Nanobody substitutions at a helix and strand of a Eubacteriales flavin reductase

Target, flavin reductase from Eubacteriales: MDNKAYQKMDYALCLLSAAADGKRHGCIVNSFHQVTSSFPPKFTVAVNKDHETCKAIQAAGSFSVTLLGADAPGEIIDLFGYKSGRVTDKFAGRAAETDSNGNPYLKEHMVSRIACKVVDQMEIGSFLLFVGQATEAEVLGDGRVLTLQAYTDRGKATPPTATVYRTVEINGYRCTVCGYVYEGESLPPDFRCPLCHAPAEKFVKIEK

Starting nanobody (VHH): EVQLVESGGGLVQAGGSLRLSCVASGITLRDRFLAWYRQPPGNERDWVATILNDRASYADSVKGRFTVSRDNAKNTLYLQMNSLEPEDTATYYCWDREEDIWGQGTLVTVSS

Co-folded model of the target and the binder:
């Protein structure tokens, strides 16, 4: 298995945003993709279940997506690409707009925006995959979209909120028989692999 | 006329259970995005649970204790509340996203 194969994919970088319980949330995603071609189109987006933006979408049933322009300053990604503190409104001091579903978005340095209502969702590990049907769509600029590869080619780190394969940072154990990965600091006593039933002695700690 | 009417609230001791109902008229609940919210006394309205088709989402504070469900034949949304705590004391509302309408609410009081 050559993990470098996953790094050949490229993605538009987007600001995913939603409001719930009187609070505004946003995160940078690379997982916003069109999946149908009929009008109005449907899109998918995957978000980590632990992120406040995911919880806001679960509550509101809607979200806003804005596509970053290739000239977007890195400060937007520094701000929205990491988990926020609970007291920080990342939209404060910015010219935030509100879509017809009540969700925030930014126009500066963006090339397009698409507002969606959630029409389906699926749990995939630590992520939720939302299916959204477009309710608003607007061109915001003439430039090209900022892609993840273009962003990282500038020497920038992949934002933690992006959904890309990472071989580092897995805190866990690998089954030497079948390759199953247990995520955790330590194996429980008498643990057995849920796939092949190998005993805990067959597991090795994943080295960084 | 589109209406949502909640019922099933009341006084219950901590550790107890209640089932709330939200009966819809003027709309069919099938395939709709529906939610339960609650407003504790003197506080803001908080999200509790959402259902879309057969998939549910829950606020962290109620996960594992509350279950949302829908009976399409009765056109009714339910909230099963187990292991109730005094912090669950609130007026509970159902919400329909498509019409953006709320019910009148039903009061749940959980005593120590």
């Amino acid at each position: 298995m050559d993990n470098k194969a996953y790094q050949k994919m490229d993605y538009a970088l987007c600001l995913l945003s939603a409001a719930a319980d009187g609070k505004r949330h946003g995160c940078i995603v690379n997982s916003f993709h069109q999946v149908t071609s009929s009008f109005p189109p449907k899109f998918t987006v995957a978000v980590n279940k632990d992120h406040e933006t995911c919880k806001a979408i679960q509550a509101a049933g809607s979200f806003s997506v804005t596509l970053l322009g290739a000239d977007a300053p890195g400060e937007i990604i520094d701000l929205f690409g990491y988990k926020s503190g609970r007291v920080t409104d990342k939209f404060a001091g910015r010219a935030a707009e509100t879509d017809s579903n009540g969700n925030p978005y930014l126009k500066e340095h963006m090339v397009s925006r698409i507002a969606c209502k959630v029409v389906d969702q699926m749990e995939i590990g630590s992520f939720l995959l939302f299916v959204g049907q477009a309710t608003e769509a607007e061109v915001l600029g003439d430039g090209r979209v900022l892609t993840l590869q273009a962003y990282t080619d500038r020497g920038k780190a992949t934002p933690p909120t992006a959904t890309v394969y990472r071989t580092v940072e897995i805190n866990g154990y690998r089954c030497t028989v079948c390759g199953y990965v247990y995520e955790g600091e330590s194996l429980p006593p008498d643990f057995r692999c849920p796939l092949c039933h190998a005993p805990a002695e067959k597991f090795v700690k994943i080295e960084k | 006329e589109v209406q949502l009417v909640e019922s099933g609230g009341g006084l219950v001791q901590a550790g107890g259970s209640l089932r709330l109902s939200c009966v819809a008229s003027g709309i069919t609940l099938r395939d709709r995005f529906l939610a339960w919210y609650r407003q504790p006394p003197g506080n803001e309205r908080d999200w509790v649970a959402t259902i879309l088709n057969d998939r549910a989402s829950y606020a962290d504070s109620v996960k594992g204790r509350f279950t949302v469900s829908r009976d399409n034949a009765k056109n009714t949304l339910y909230l099963q509340m187990n292991s109730l705590e005094p912090e669950d004391t609130a007026t509970y509302y159902c919400w329909d996203r498509e019409e953006d309408i709320w019910g009148q609410g039903t009061l749940v009081t959980v005593s120590s």

The site on the target consists of a helix carrying K55, Q58, A59 and A60, the loop residues G61 and D21, and a strand running from K117 to Q121. The nanobody meets it with all three CDRs and part of its framework. Numbering is sequential along each chain and follows no antibody scheme. Nothing here comes from an experiment: the structures and the effects on binding are all model predictions. Each variant is built on, and compared with, the best design so far, called the reference.

1. F33->S is predicted to destabilize the complex severely. In the reference, this CDR1 phenylalanine lies against target A60 and G61, where the helix ends. With serine, the model finds no reliable binding mode. Alanine and glycine leave a shallow surface that a broad ring can cover, and a small hydroxyl side chain probably cannot reach it.

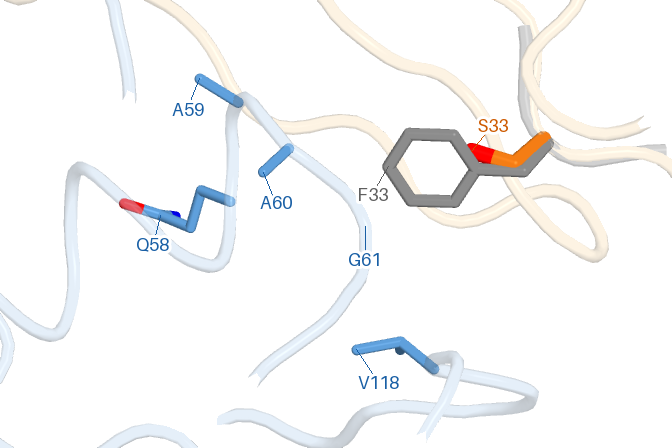
F33->S laid onto the reference pose near target A60 and G61, with the old side chain gray, the new one orange and target residues blue. The close-ups each come from a single predicted structure, whose polar contacts are dashed; a bond that most other predictions lack is treated as absent in the text.

2. L52->V + R55->S leaves predicted affinity about the same, and the reference stays. In CDR2, L52 rests on target V118, V119 and D120, while valine shifts to V119, D120 and Q121. Serine gives up the salt bridge from R55 to target D120 but hydrogen bonds to Q121. Binder W47 loses its backbone bond to target D21, and binder D46 no longer sits near that like charge. Meanwhile, binder N53 gains hydrogen bonds to target D120 and the V119 backbone, and binder F33 reaches V118, so gains may offset losses.

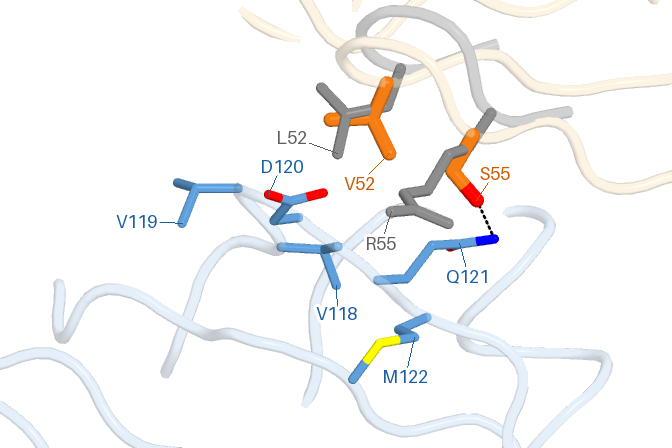
L52->V + R55->S beside target V118 through M122.

3. L52->Q + S57->T is predicted to weaken binding greatly. Glutamine puts a polar amide where leucine covers the target strand, and threonine adds a methyl group to a CDR2 serine that hydrogen bonds to target Q58 and Q121. The variant cannot be placed with confidence, and either substitution could be responsible.

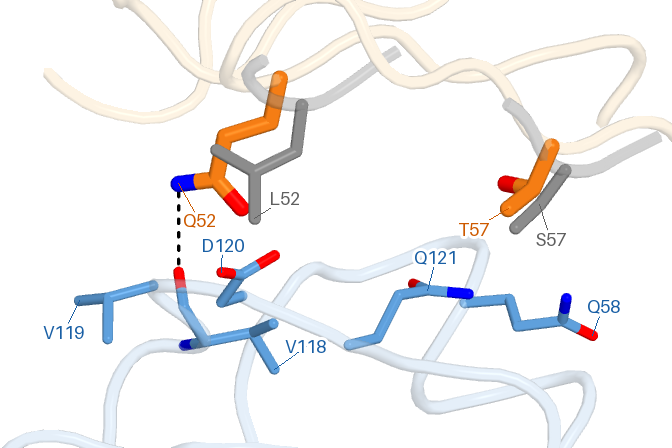
L52->Q + S57->T with target Q58 and V118 through Q121.

4. With R97->G, predicted affinity decreases sharply. This CDR3 arginine hydrogen bonds to the backbones of target G61 and V118 and lies along G61 and K117, linking the end of the helix to the strand. Glycine has no side chain to do this and may also loosen the loop. No dependable pose emerges.

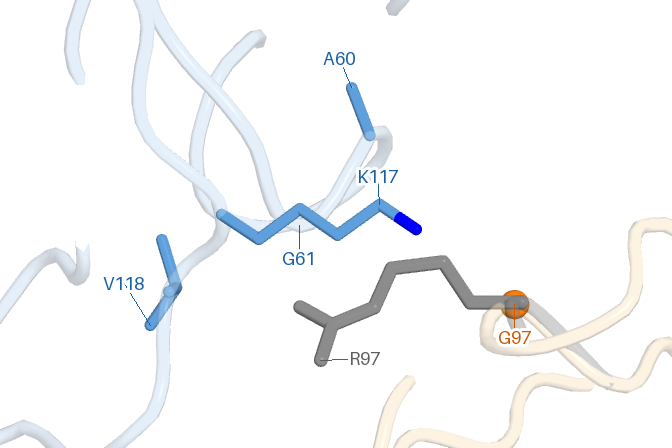
R97->G laid onto the reference pose near target G61, K117 and V118.

5. S57->T alone is predicted to impair binding. The serine's hydrogen bonds to target Q58 and Q121 disappear, and threonine only grazes those residues and L128. The hydroxyl is still there, so the added branch presumably keeps it from lining up. Elsewhere, binder N53 gains a bond to the target V119 backbone, while binder D46 and W47 lose their contacts with D21. The larger loss in variant 3 suggests that L52->Q adds damage of its own there.

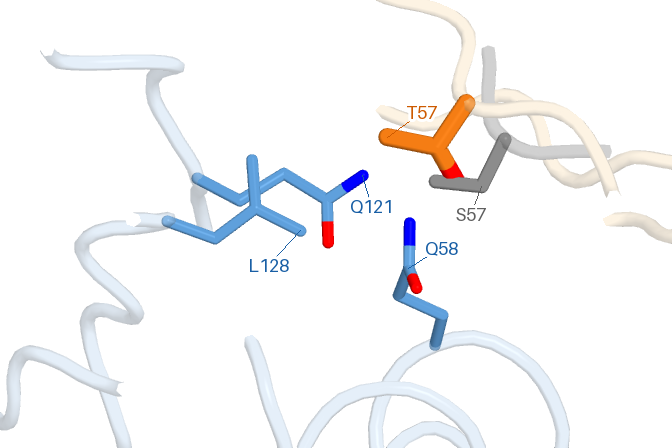
S57->T among target Q58, Q121 and L128.

6. R97->Q is predicted to destabilize the complex greatly, leaving no trustworthy pose. Glutamine can donate hydrogen bonds, but it is shorter than arginine and neutral. Bridging the backbones of target G61 and V118 seems to take the reach and multiple donors of the arginine side chain.

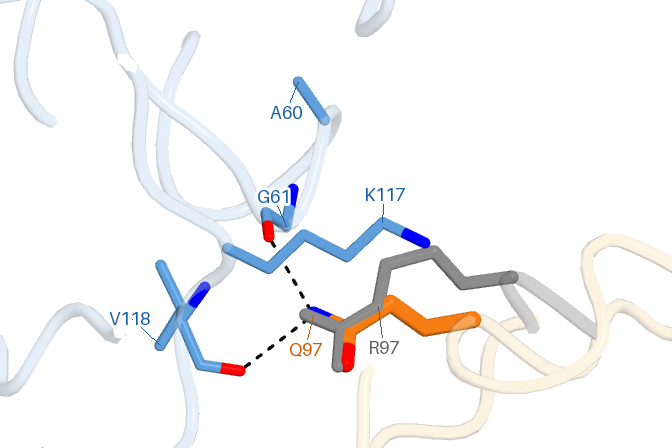
R97->Q facing target A60, G61, K117 and V118.

7. F33->R brings a large decrease in predicted affinity, and the model cannot settle on a placement. Unlike serine, arginine is big, so size alone does not replace the ring on target A60 and G61. A flexible, charged side chain is probably a poor cover for this patch, especially with target K117 nearby.

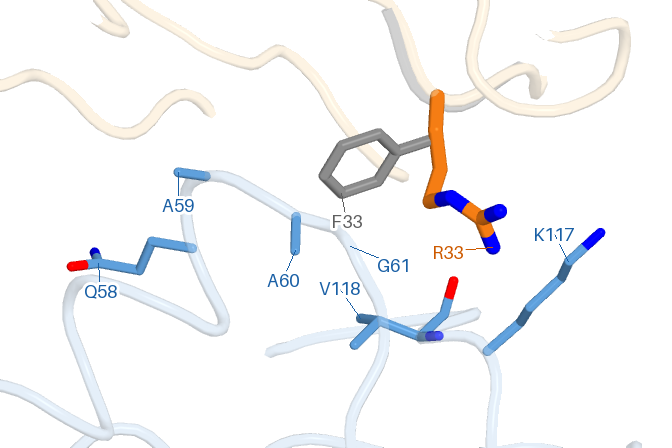
F33->R overlaid on the reference pose, with target A60, G61 and K117.

8. R55->Y + S57->I is predicted to impair binding severely. Tyrosine cannot form the salt bridge to target D120, and isoleucine has no hydroxyl for target Q58 and Q121. There is no credible pose to inspect. Isoleucine branches like threonine, so the problem in variant 5 may recur, but the two substitutions are not separated here.

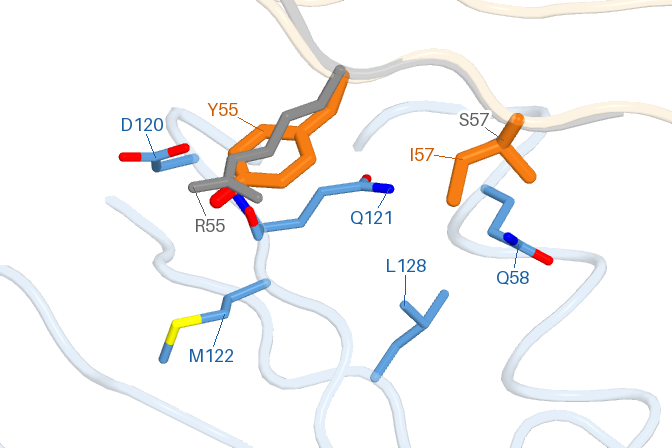
R55->Y + S57->I laid onto the reference pose near target Q58, D120 and Q121.

9. N53->R + E98->D is predicted to strengthen binding, and both substitutions enter the reference. In CDR2, N53 only brushes target V119 and D120, whereas arginine hydrogen bonds to the V119 backbone. In CDR3, E98 has no lasting contact, whereas the shorter aspartate forms a salt bridge with target K117. Binder R97 now sits close to that lysine too, a repulsion the aspartate may soften. Either substitution, or both, could supply the gain.

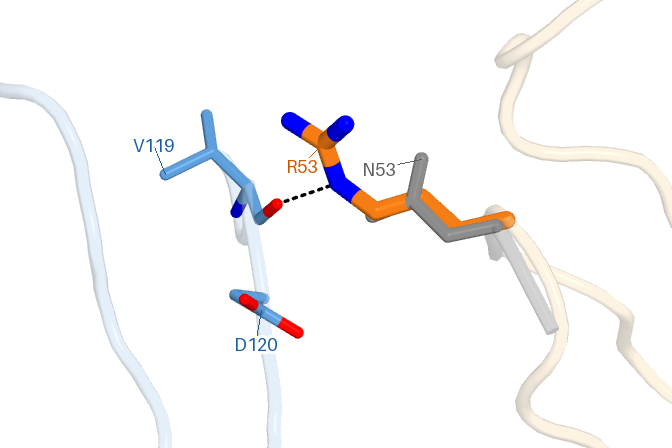
N53->R next to target V119 and D120.

10. R55->Y + W95->V is predicted to weaken binding drastically, with no convincing docked arrangement. R55 pairs with target D120 and bonds to the Q121 backbone, while W95 in CDR3 leans on target A60. The variant removes a charge on the strand side and a large ring on the helix side, and their separate costs are unknown.

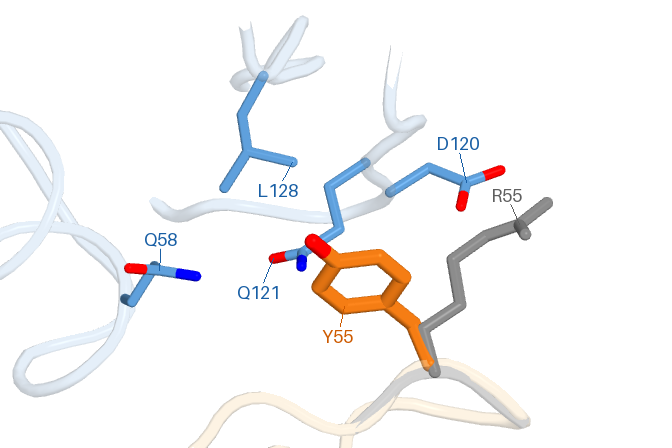
R55->Y overlaid on the reference pose near target Q58, D120 and Q121.

11. For F33->R + D98->K, predicted affinity decreases steeply and the placement becomes uncertain. The first substitution is already very costly alone in variant 7. The second turns the salt-bridge partner of target K117 into a like charge, which plausibly adds to the trouble.

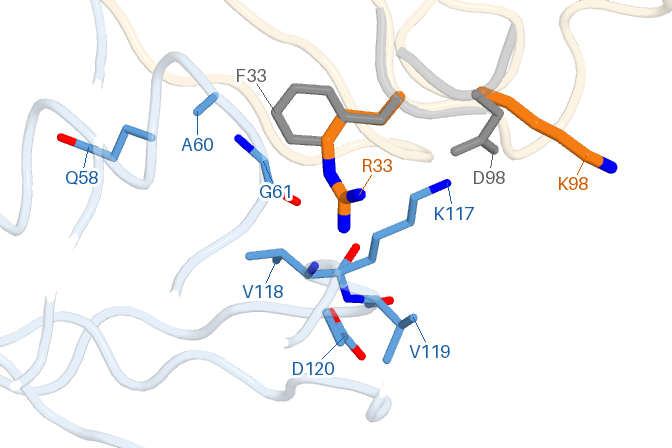
F33->R + D98->K laid onto the reference pose, with target A60, G61 and K117.

12. F33->I is predicted to destabilize the complex strongly, again without a reliable binding mode. Isoleucine keeps the position hydrophobic, so that property is not enough. Its short, branched shape probably cannot spread over target A60 and G61 as a flat ring does.

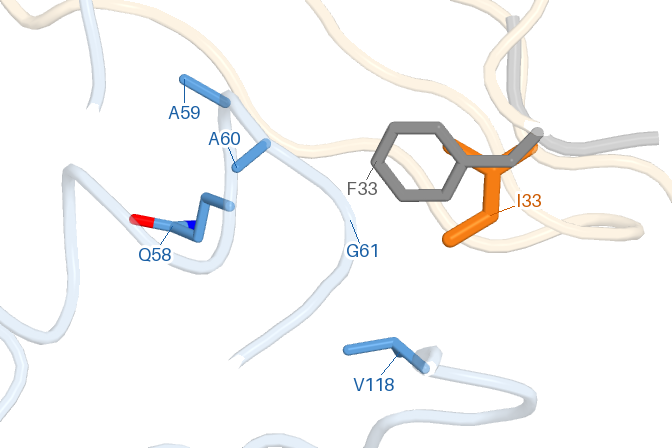
F33->I beside target Q58 through G61 and V118.

13. F33->M is predicted to impair binding greatly. Here there is a pose to read: methionine keeps the contact with target G61 but loses A60. Binder R97 also no longer sits close to the like charge of target K117, yet that does not rescue the variant. A thin, flexible chain appears to cover too little of the patch.

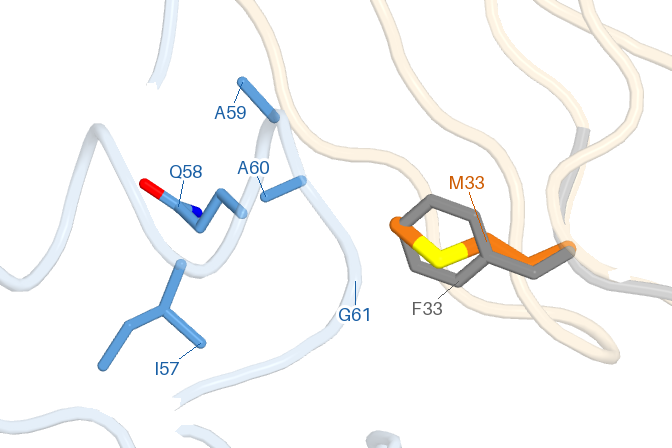
F33->M alongside target I57 through G61.

14. With A56->T, predicted affinity increases, and the variant becomes the reference. This CDR2 alanine has no persistent contact, and threonine only skims target Q121, so the contacts do not explain the gain. One possibility is that threonine, which favors extended backbone, steadies its binder neighbors R55 and S57.

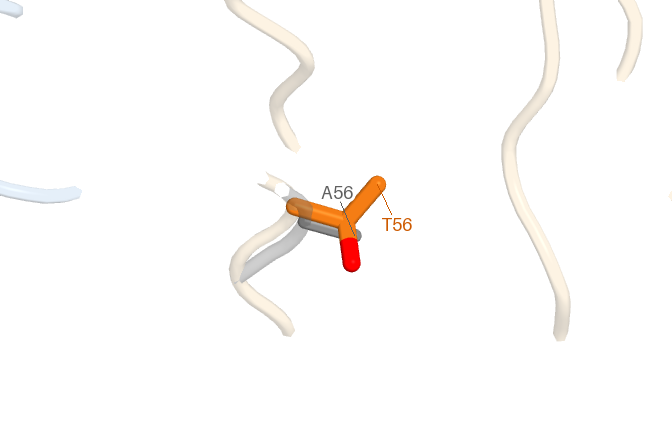
A56->T, with no target residue close enough to be drawn.

15. R32->N + L52->V is predicted to weaken binding. Position 32 in CDR1 makes no sustained contact with either side chain. Valine trades target V118 for D120 and Q121 while keeping V119, and binder F33 picks up V118, much as in variant 2. This time the salt bridge from binder D98 to target K117 is lost, which may explain the decline, although an indirect role for R32 cannot be excluded.

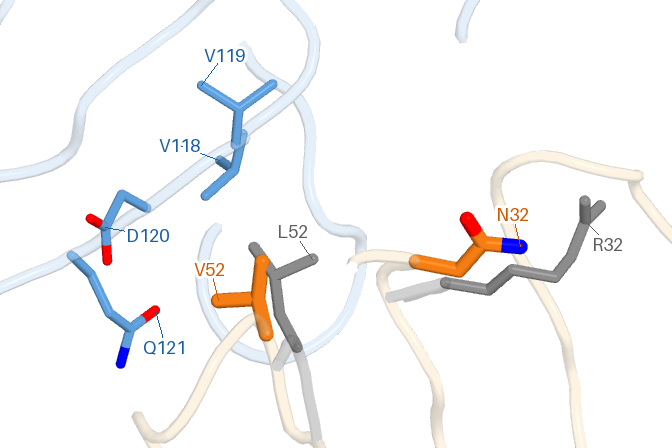
R32->N + L52->V, with target V118 through Q121.

16. F33->V produces a large decrease in predicted affinity. Valine loses target A60 and makes only glancing contact with G61 and V118. Binder L52 gains contact with target D120, but that apparently cannot make up for the missing ring.

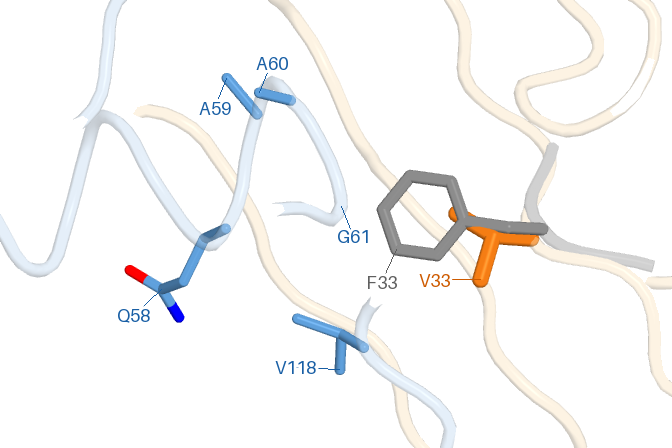
F33->V near target A60, G61 and V118.

The best design is variant 14, which carries N53->R + A56->T + E98->D: EVQLVESGGGLVQAGGSLRLSCVASGITLRDRFLAWYRQPPGNERDWVATILRDRTSYADSVKGRFTVSRDNAKNTLYLQMNSLEPEDTATYYCWDRDEDIWGQGTLVTVSS

It is predicted to bind much more strongly than the starting nanobody, and its interface is modelled with confidence.

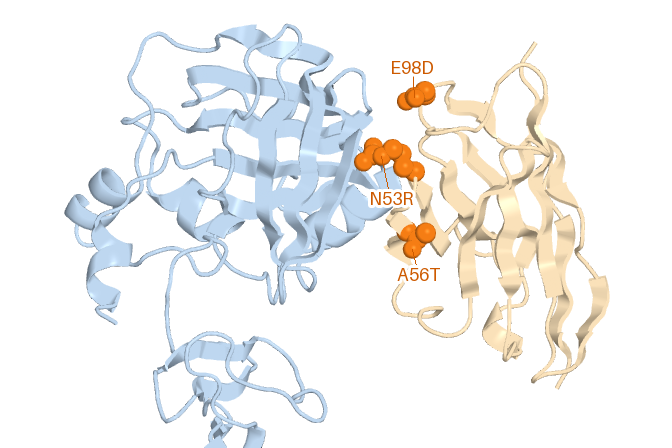
The final complex, with the target pale blue, the binder pale orange and the side chains that differ from the start as orange spheres.

So what does this target want from a binder? At the end of the helix, the predictions favor aromatic cover, with binder F33 over target A60 and G61 and binder W95 against A60. The evidence is strongest for F33, where serine, arginine, isoleucine, methionine and valine all fare far worse. They also favor arginine at binder position 97 to reach the backbones of target G61 and V118, and a small, unbranched serine at 57 between target Q58 and Q121.

Along the strand, the favored design pairs binder D98 with target K117 and binder R55 with target D120, and rests L52 on target V118 and V119. There is some latitude, since valine at 52 and serine at 55 are tolerated together. Threonine is preferred to alanine at 56. R53 is only tested together with D98, and its bond to the target backbone is not among the final design's main contacts.

The framework contacts are never varied: binder Y37 bonds to the target A59 backbone, W47 engages target D21, Q58 and A59, and D60 pairs with target K55. The same goes for T50 in CDR2, which bonds to the target Q58 backbone. On these predictions, avoid removing the ring at binder position 33, shortening 97 or branching 57, and be wary of combinations that put tyrosine at 55 or break the salt bridge to target K117.